# Refining a nanobody against a tetratricopeptide repeat protein

A phenylalanine on one of the target's helices lies among side chains from the starting nanobody's framework and all three of its CDR loops. The target is a tetratricopeptide repeat protein from Bacteroidota, possibly a single domain of it.

Target sequence: MASFERIEQIKTFLEKTPEDAFLNYALAIEYIALNKDDEAKSIFVKLIEVQPDYFATYYHLAKLYEREANDSKAIATYEAGINVTKRLGEKHALSELSAALEELTF

Starting nanobody: QVKLEESGGGLVQAGGSLRLSCAASGRTSTLGAAGWFRQTPGKERELVAAILGGDSNTHYADSVKGRFTISRDNAKSTVYLQMNSLKPEDTAVYYCAANIFSEPYFYWGPGTQVTVSS

That phenylalanine is the target's Phe22. Numbering runs sequentially along each chain, without an antibody scheme. All structures and binding effects here are computed estimates that only experiments could confirm. Each trial mutates the current lead, the best design so far, and is compared with it.

## The CDR3 tip and CDR2

Trial 1 makes I100M and S102T in CDR3, and the pair is expected to help. Neither Ile100 nor Met100 holds a steady contact. Ser102 packs on the target's Tyr59 and hydrogen-bonds to its Glu96, whereas Thr102 packs against both. Threonine's extra methyl may suit this spot, though its contribution is not isolated. Both mutations are kept.

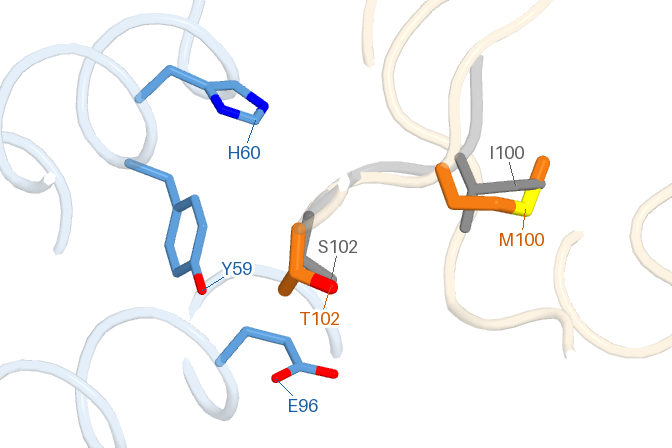
S102T and I100M near target Tyr59, His60 and Glu96, with old side chains gray, new ones orange and target residues blue. Only one of the repeated predictions is pictured each time, with dashes for its possible hydrogen bonds; the text goes by what most predictions agree on, which may be fewer bonds.

In trial 2, L52A in CDR2 and Y105R in CDR3 are also expected to help. Leu52 rests on target Ala21, Phe22 and Tyr54, while Ala52 reaches only Tyr54. Tyr105 packs on target Ala33, while Arg105 just grazes Ile29. These reduced contacts do not explain the gain, but the design becomes the current lead.

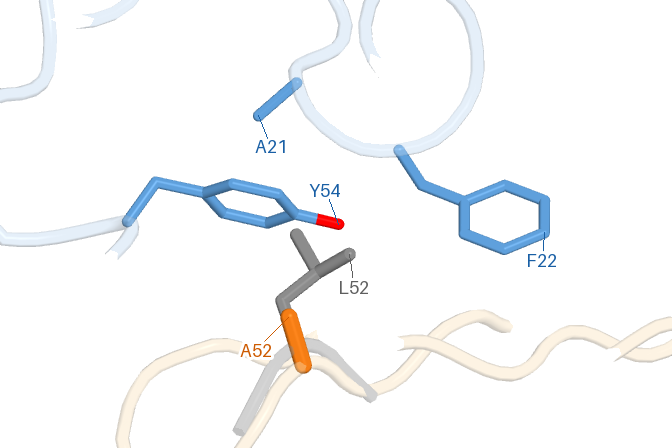
L52A beside target Ala21, Phe22 and Tyr54.

## CDR3 and its neighboring loops

Trial 3 introduces P104G and F106E, which are expected to hurt badly. Gly104 gives up proline's packing on target Ile32 and His60. Phe106 covers target Phe22, Tyr25, Ala26 and Ile29; Glu106 instead forms a salt bridge with Arg6 and approaches the like-charged Glu30. The pose shifts. A salt bridge is probably poor compensation for leaving a hydrophobic patch, and glycine may loosen the loop.

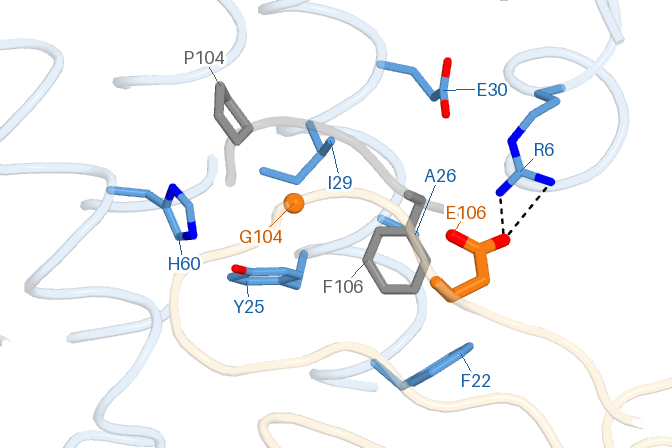
F106E and P104G with target Arg6, Phe22, Tyr25, Ile29 and Glu30.

A34V in CDR1 and F101L in CDR3, paired in trial 4, are expected to hurt. Position 34 only brushes target Phe22 either way. Leu101 keeps the backbone hydrogen bond to target His60 and the packing on Ala56, Ala93 and Glu96, but loses Phe55, Tyr59 and Leu97. This pocket may need the breadth of an aromatic ring.

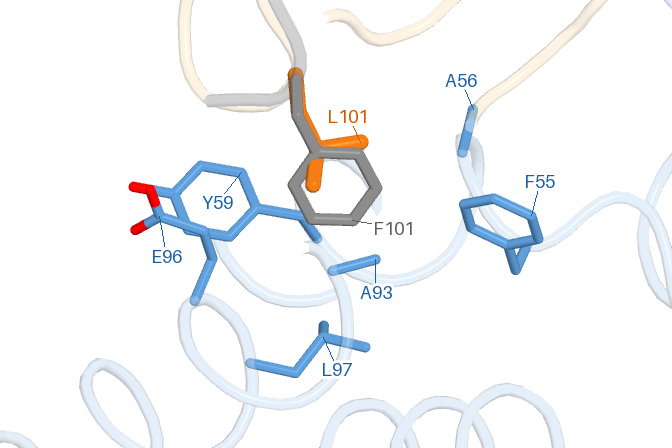
F101L among target Phe55, Ala56, Tyr59, Ala93, Glu96 and Leu97.

Trial 5 combines G53R in CDR2 with T102D and is expected to hurt considerably. Where glycine scarcely meets the target, Arg53 packs on its Phe55, His92 and Ala93 and forms a salt bridge with Glu96. However, Asp102 loses threonine's packing on that glutamate, and the binder's Gly54 loses its backbone hydrogen bond to target Glu90. The added contacts may come at the cost of CDR2's shape.

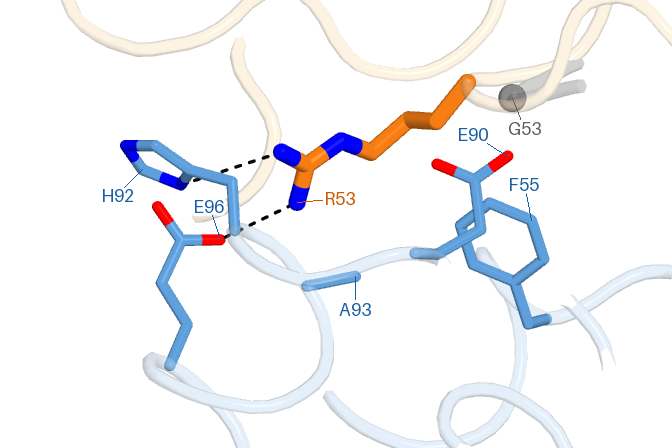
G53R near target Phe55, Glu90, His92, Ala93 and Glu96.

Trial 6 tries G53V with T102S, again expected to hurt a great deal. Val53 packs on target Phe55, and Ser102 recovers its hydrogen bond to Glu96. As with Arg53, the bond from binder Gly54 to target Glu90 disappears, suggesting that the loop relies on glycine's small size or flexibility at 53.

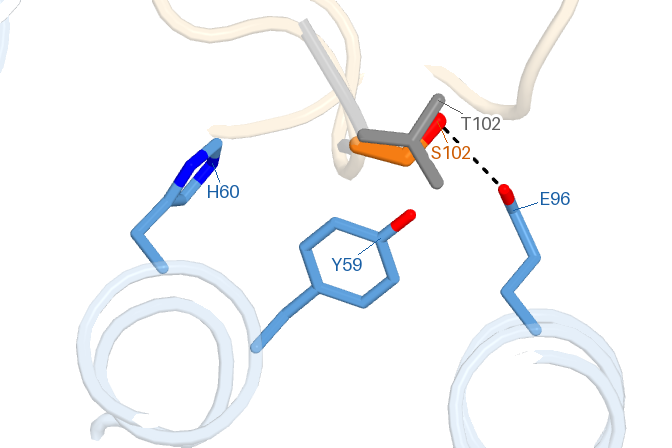
T102S beside target Tyr59, His60 and Glu96.

The two CDR2 mutations of trial 7, A52L and G54S, are expected to help. Alanine reaches only target Tyr54, but the returning leucine also packs on Phe55 and Ala56, a different placement from its original one. Ser54 preserves the backbone bond to target Glu90, and the binder's Ser56 now bonds to it too. Leucine's value thus seems to depend on its surroundings. This design becomes the current lead.

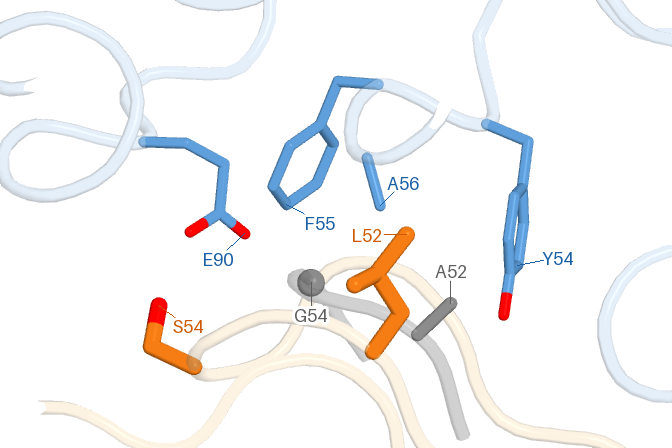
A52L and G54S with target Tyr54, Phe55, Ala56 and Glu90.

## CDR1 and the CDR3 loop

For trial 8, A34G and F101L are expected to hurt severely. Gly34, like alanine, hardly contacts target Phe22, and Leu101 again loses target Tyr59. CDR2 also rearranges: Leu52 slides from target Phe55 and Ala56 back to Ala21 and Phe22, and Ser54 releases Glu90. Both Leu101 designs point toward phenylalanine, although both also alter position 34.

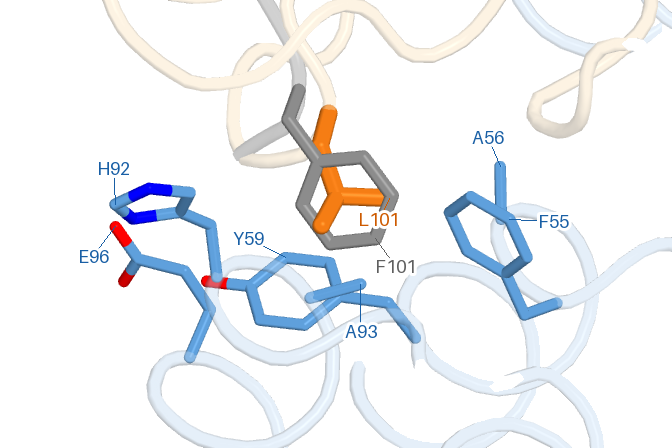
F101L among target Phe55, Ala56, Tyr59, Ala93 and Glu96.

Trial 9, with T30S in CDR1 and P104A in CDR3, is expected to make little difference. Ser30 reduces threonine's packing on target His92 to a light touch, while Ala104 packs on target Ile32 as proline does. The proline ring appears dispensable, but the current lead stays.

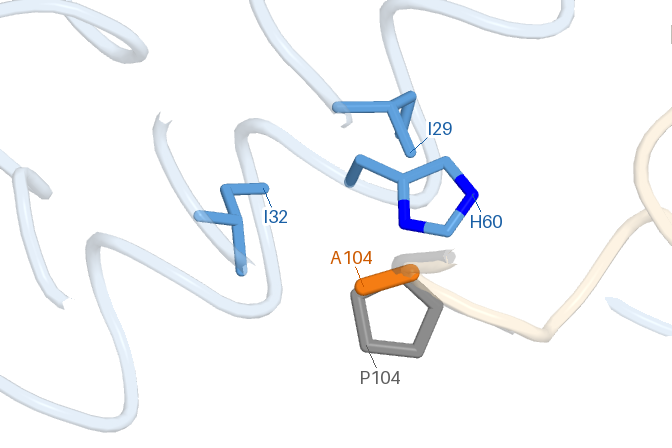
P104A near target Ile29, Ile32 and His60.

Trial 10 joins A34V to N99L in CDR3, a combination expected to hurt greatly. Val34 remains at the edge of target Phe22. Leu99 trades asparagine's hydrogen bond to target Tyr25 for packing on Phe22, Tyr25, Ala26 and Ile29. The binder's Phe106 already occupies that patch and now loses Tyr25 and Ile29, so the two side chains probably compete.

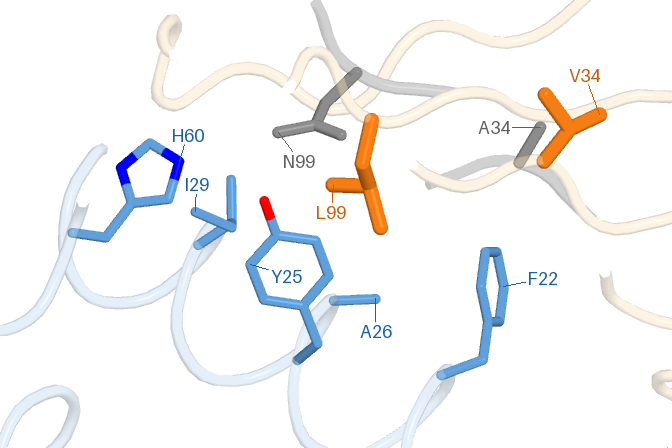
N99L and A34V with target Phe22, Tyr25, Ala26 and Ile29.

A33K and F106I follow in trial 11 and are expected to hurt substantially. No reliable pose emerges, so new contacts cannot be described. In the current lead, the binder's Ala33 and Phe106 both lie against target Phe22 and Tyr25. A long, charged lysine may not fit there, and isoleucine may cover the patch poorly.

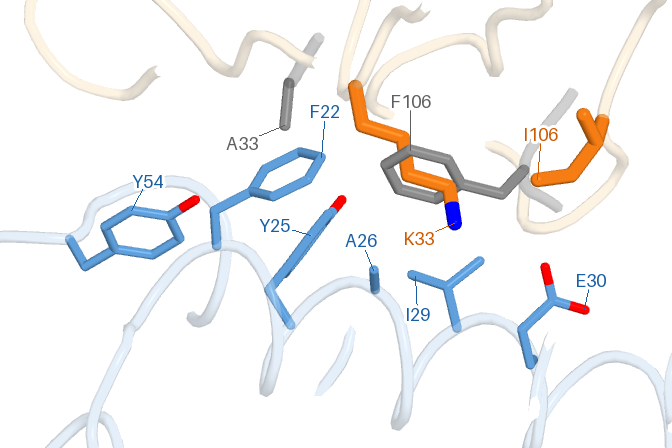
A33K and F106I with target Phe22, Tyr25, Ala26 and Ile29.

In trial 12, the CDR3 neighbors P104T and R105H are expected to hurt heavily. Thr104 still packs on target Ile32, and His105, like arginine, makes only glancing contact. These local changes explain little. Farther away, Leu52 returns to target Ala21 and Phe22, and Ser54 loses its bond to Glu90.

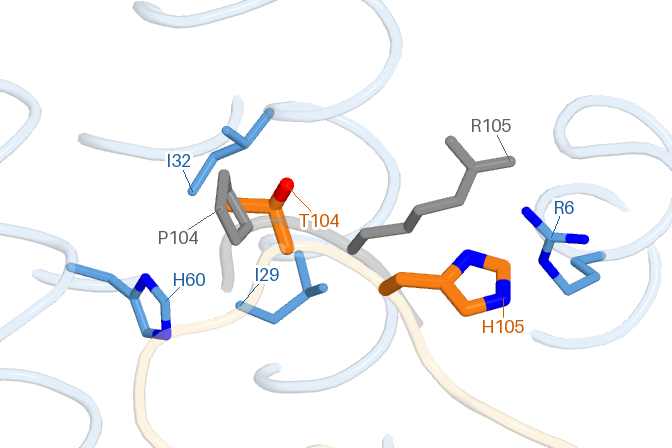
P104T and R105H near target Arg6, Ile29, Ile32 and His60.

## Around the target's Phe22 and Tyr59

Trial 13 places G35R in CDR1 and N99D in CDR3, and is expected to hurt markedly. Gly35 hardly reaches the target, whereas Arg35 packs on its Phe22 and forms a salt bridge with Asp20. The binder's Leu47 and Ala50 lose Phe22, suggesting crowding. Asp99 retains the hydrogen bond to target Tyr25, though its charge may carry a desolvation cost.

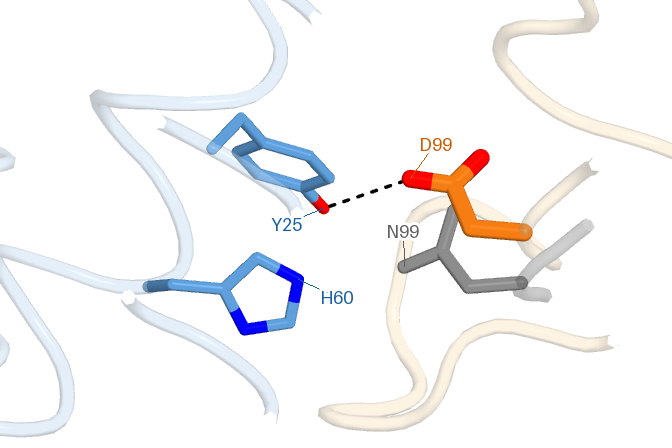
N99D beside target Tyr25 and His60.

Trial 14 restores two starting residues through T102S and R105Y, which are expected to hurt badly. Ser102 exchanges packing on target Glu96 for a hydrogen bond, and Tyr105 only skims target Ile29 and Ala33. Leu52 again leaves target Phe55 and Ala56, and Ser54 loses Glu90. The result supports keeping Thr102 and Arg105 without separating their effects.

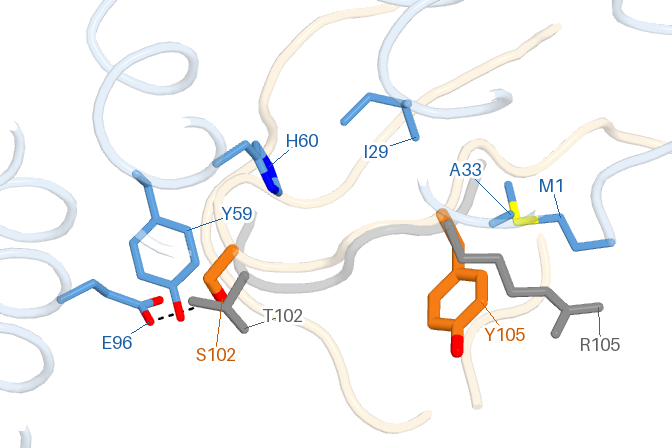
T102S and R105Y with target Ile29, Ala33, Tyr59 and Glu96.

The CDR3 mutations A97K and F106P in trial 15 are expected to hurt severely, and no pose can be assigned with confidence. Lysine replaces an alanine at the edge of target Phe22, where space may be limited. Proline removes the ring covering target Phe22, Tyr25, Ala26 and Ile29, and may distort the backbone.

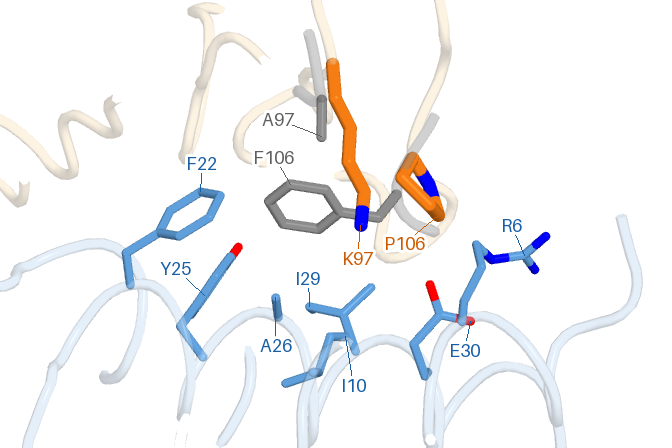
F106P and A97K with target Phe22, Tyr25, Ala26 and Ile29.

Trial 16 enlarges two side chains with A50L and T102F, and is expected to hurt considerably. Leu50 extends from target Phe22 to Leu23, and Phe102 adds Phe55 and Ala93 to threonine's contacts. However, the pose shifts, and the framework's Phe37 loses target Phe22 and Leu23. The added bulk seems to displace existing packing.

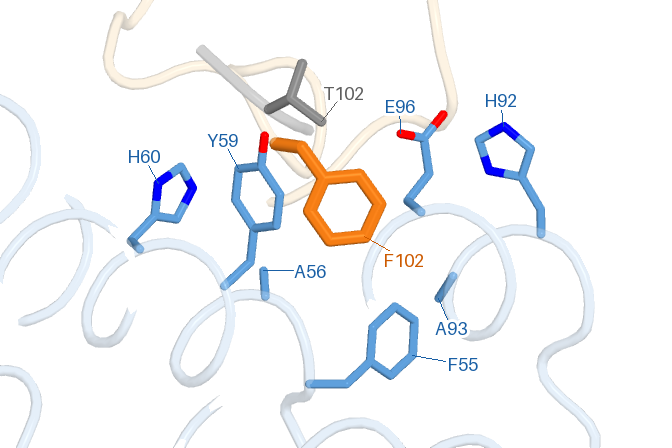
T102F among target Phe55, Tyr59, Ala93 and Glu96.

## Charged residues of the site

S56N in CDR2 and P104E in CDR3, tested in trial 17, are expected to hurt a great deal. Glu104 keeps the contact with target Ile32 and adds a salt bridge to Arg67. Asn56 loses serine's hydrogen bond to target Glu90, and Leu52 slips off Phe55 and Ala56. Disturbing CDR2 may outweigh the new charge pair.

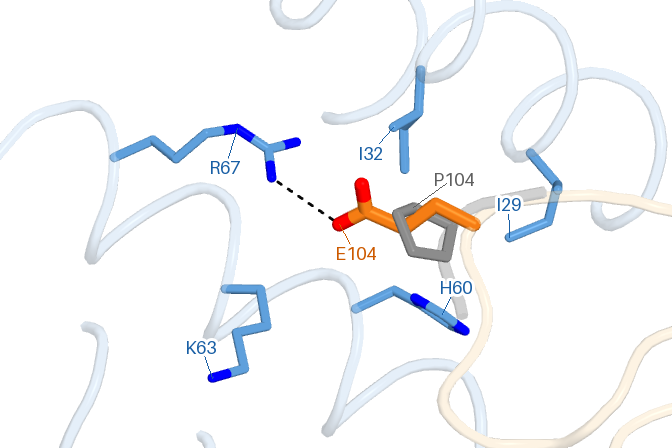
P104E near target Ile32, Lys63 and Arg67.

Trial 18 changes CDR1 with A34I and G35D, which are expected to hurt. Both original residues lightly touch target Phe22. Ile34 has no steady contact, while Asp35 sits near the like-charged Asp20 of the target. Repulsion may contribute to the shifted pose, in which the binder's Ala33 loses target Phe22 and Tyr25.

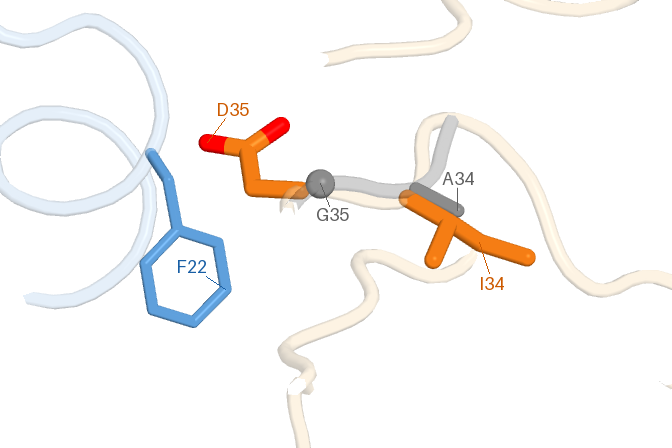
G35D and A34I near target Phe22, with the old binder laid onto the new pose.

## What this target wants

The best design comes from trial 7 and carries G54S, I100M, S102T and Y105R. It is predicted to bind far better than the starting nanobody, with a confidently modelled interface.

Final nanobody: QVKLEESGGGLVQAGGSLRLSCAASGRTSTLGAAGWFRQTPGKERELVAAILGSDSNTHYADSVKGRFTISRDNAKSTVYLQMNSLKPEDTAVYYCAANMFTEPRFYWGPGTQVTVSS

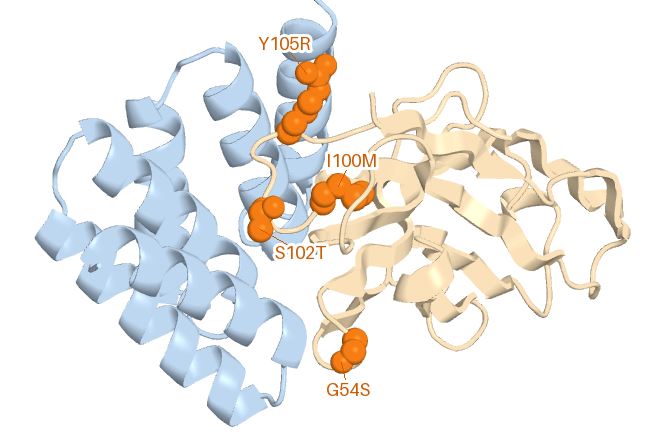
The final complex, with the target pale blue, the binder pale orange and side chains that differ from the start as orange spheres.

The predictions favor a close hydrophobic fit around the target's Phe22, supplied by the binder's Ala33, Phe37, Leu47, Ala50 and Phe106. They favor aromatic rings at 106, over target Tyr25, Ala26 and Ile29, and at 101, among target Phe55, Tyr59 and Ala93. Asn99 provides a neutral hydrogen-bond partner for target Tyr25, and compact Thr102 packs on Tyr59 and Glu96. In CDR2, the preferred arrangement has Leu52 on target Tyr54, Phe55 and Ala56, glycine at 53, and Ser54 and Ser56 bonded to target Glu90.

Because mutations come in pairs, individual preferences remain inferences. Still, the predictions argue against replacing Phe101 or Phe106, adding bulk or charge at binder positions 33, 35, 50, 53 and 97, and gaining a salt bridge at the expense of established packing.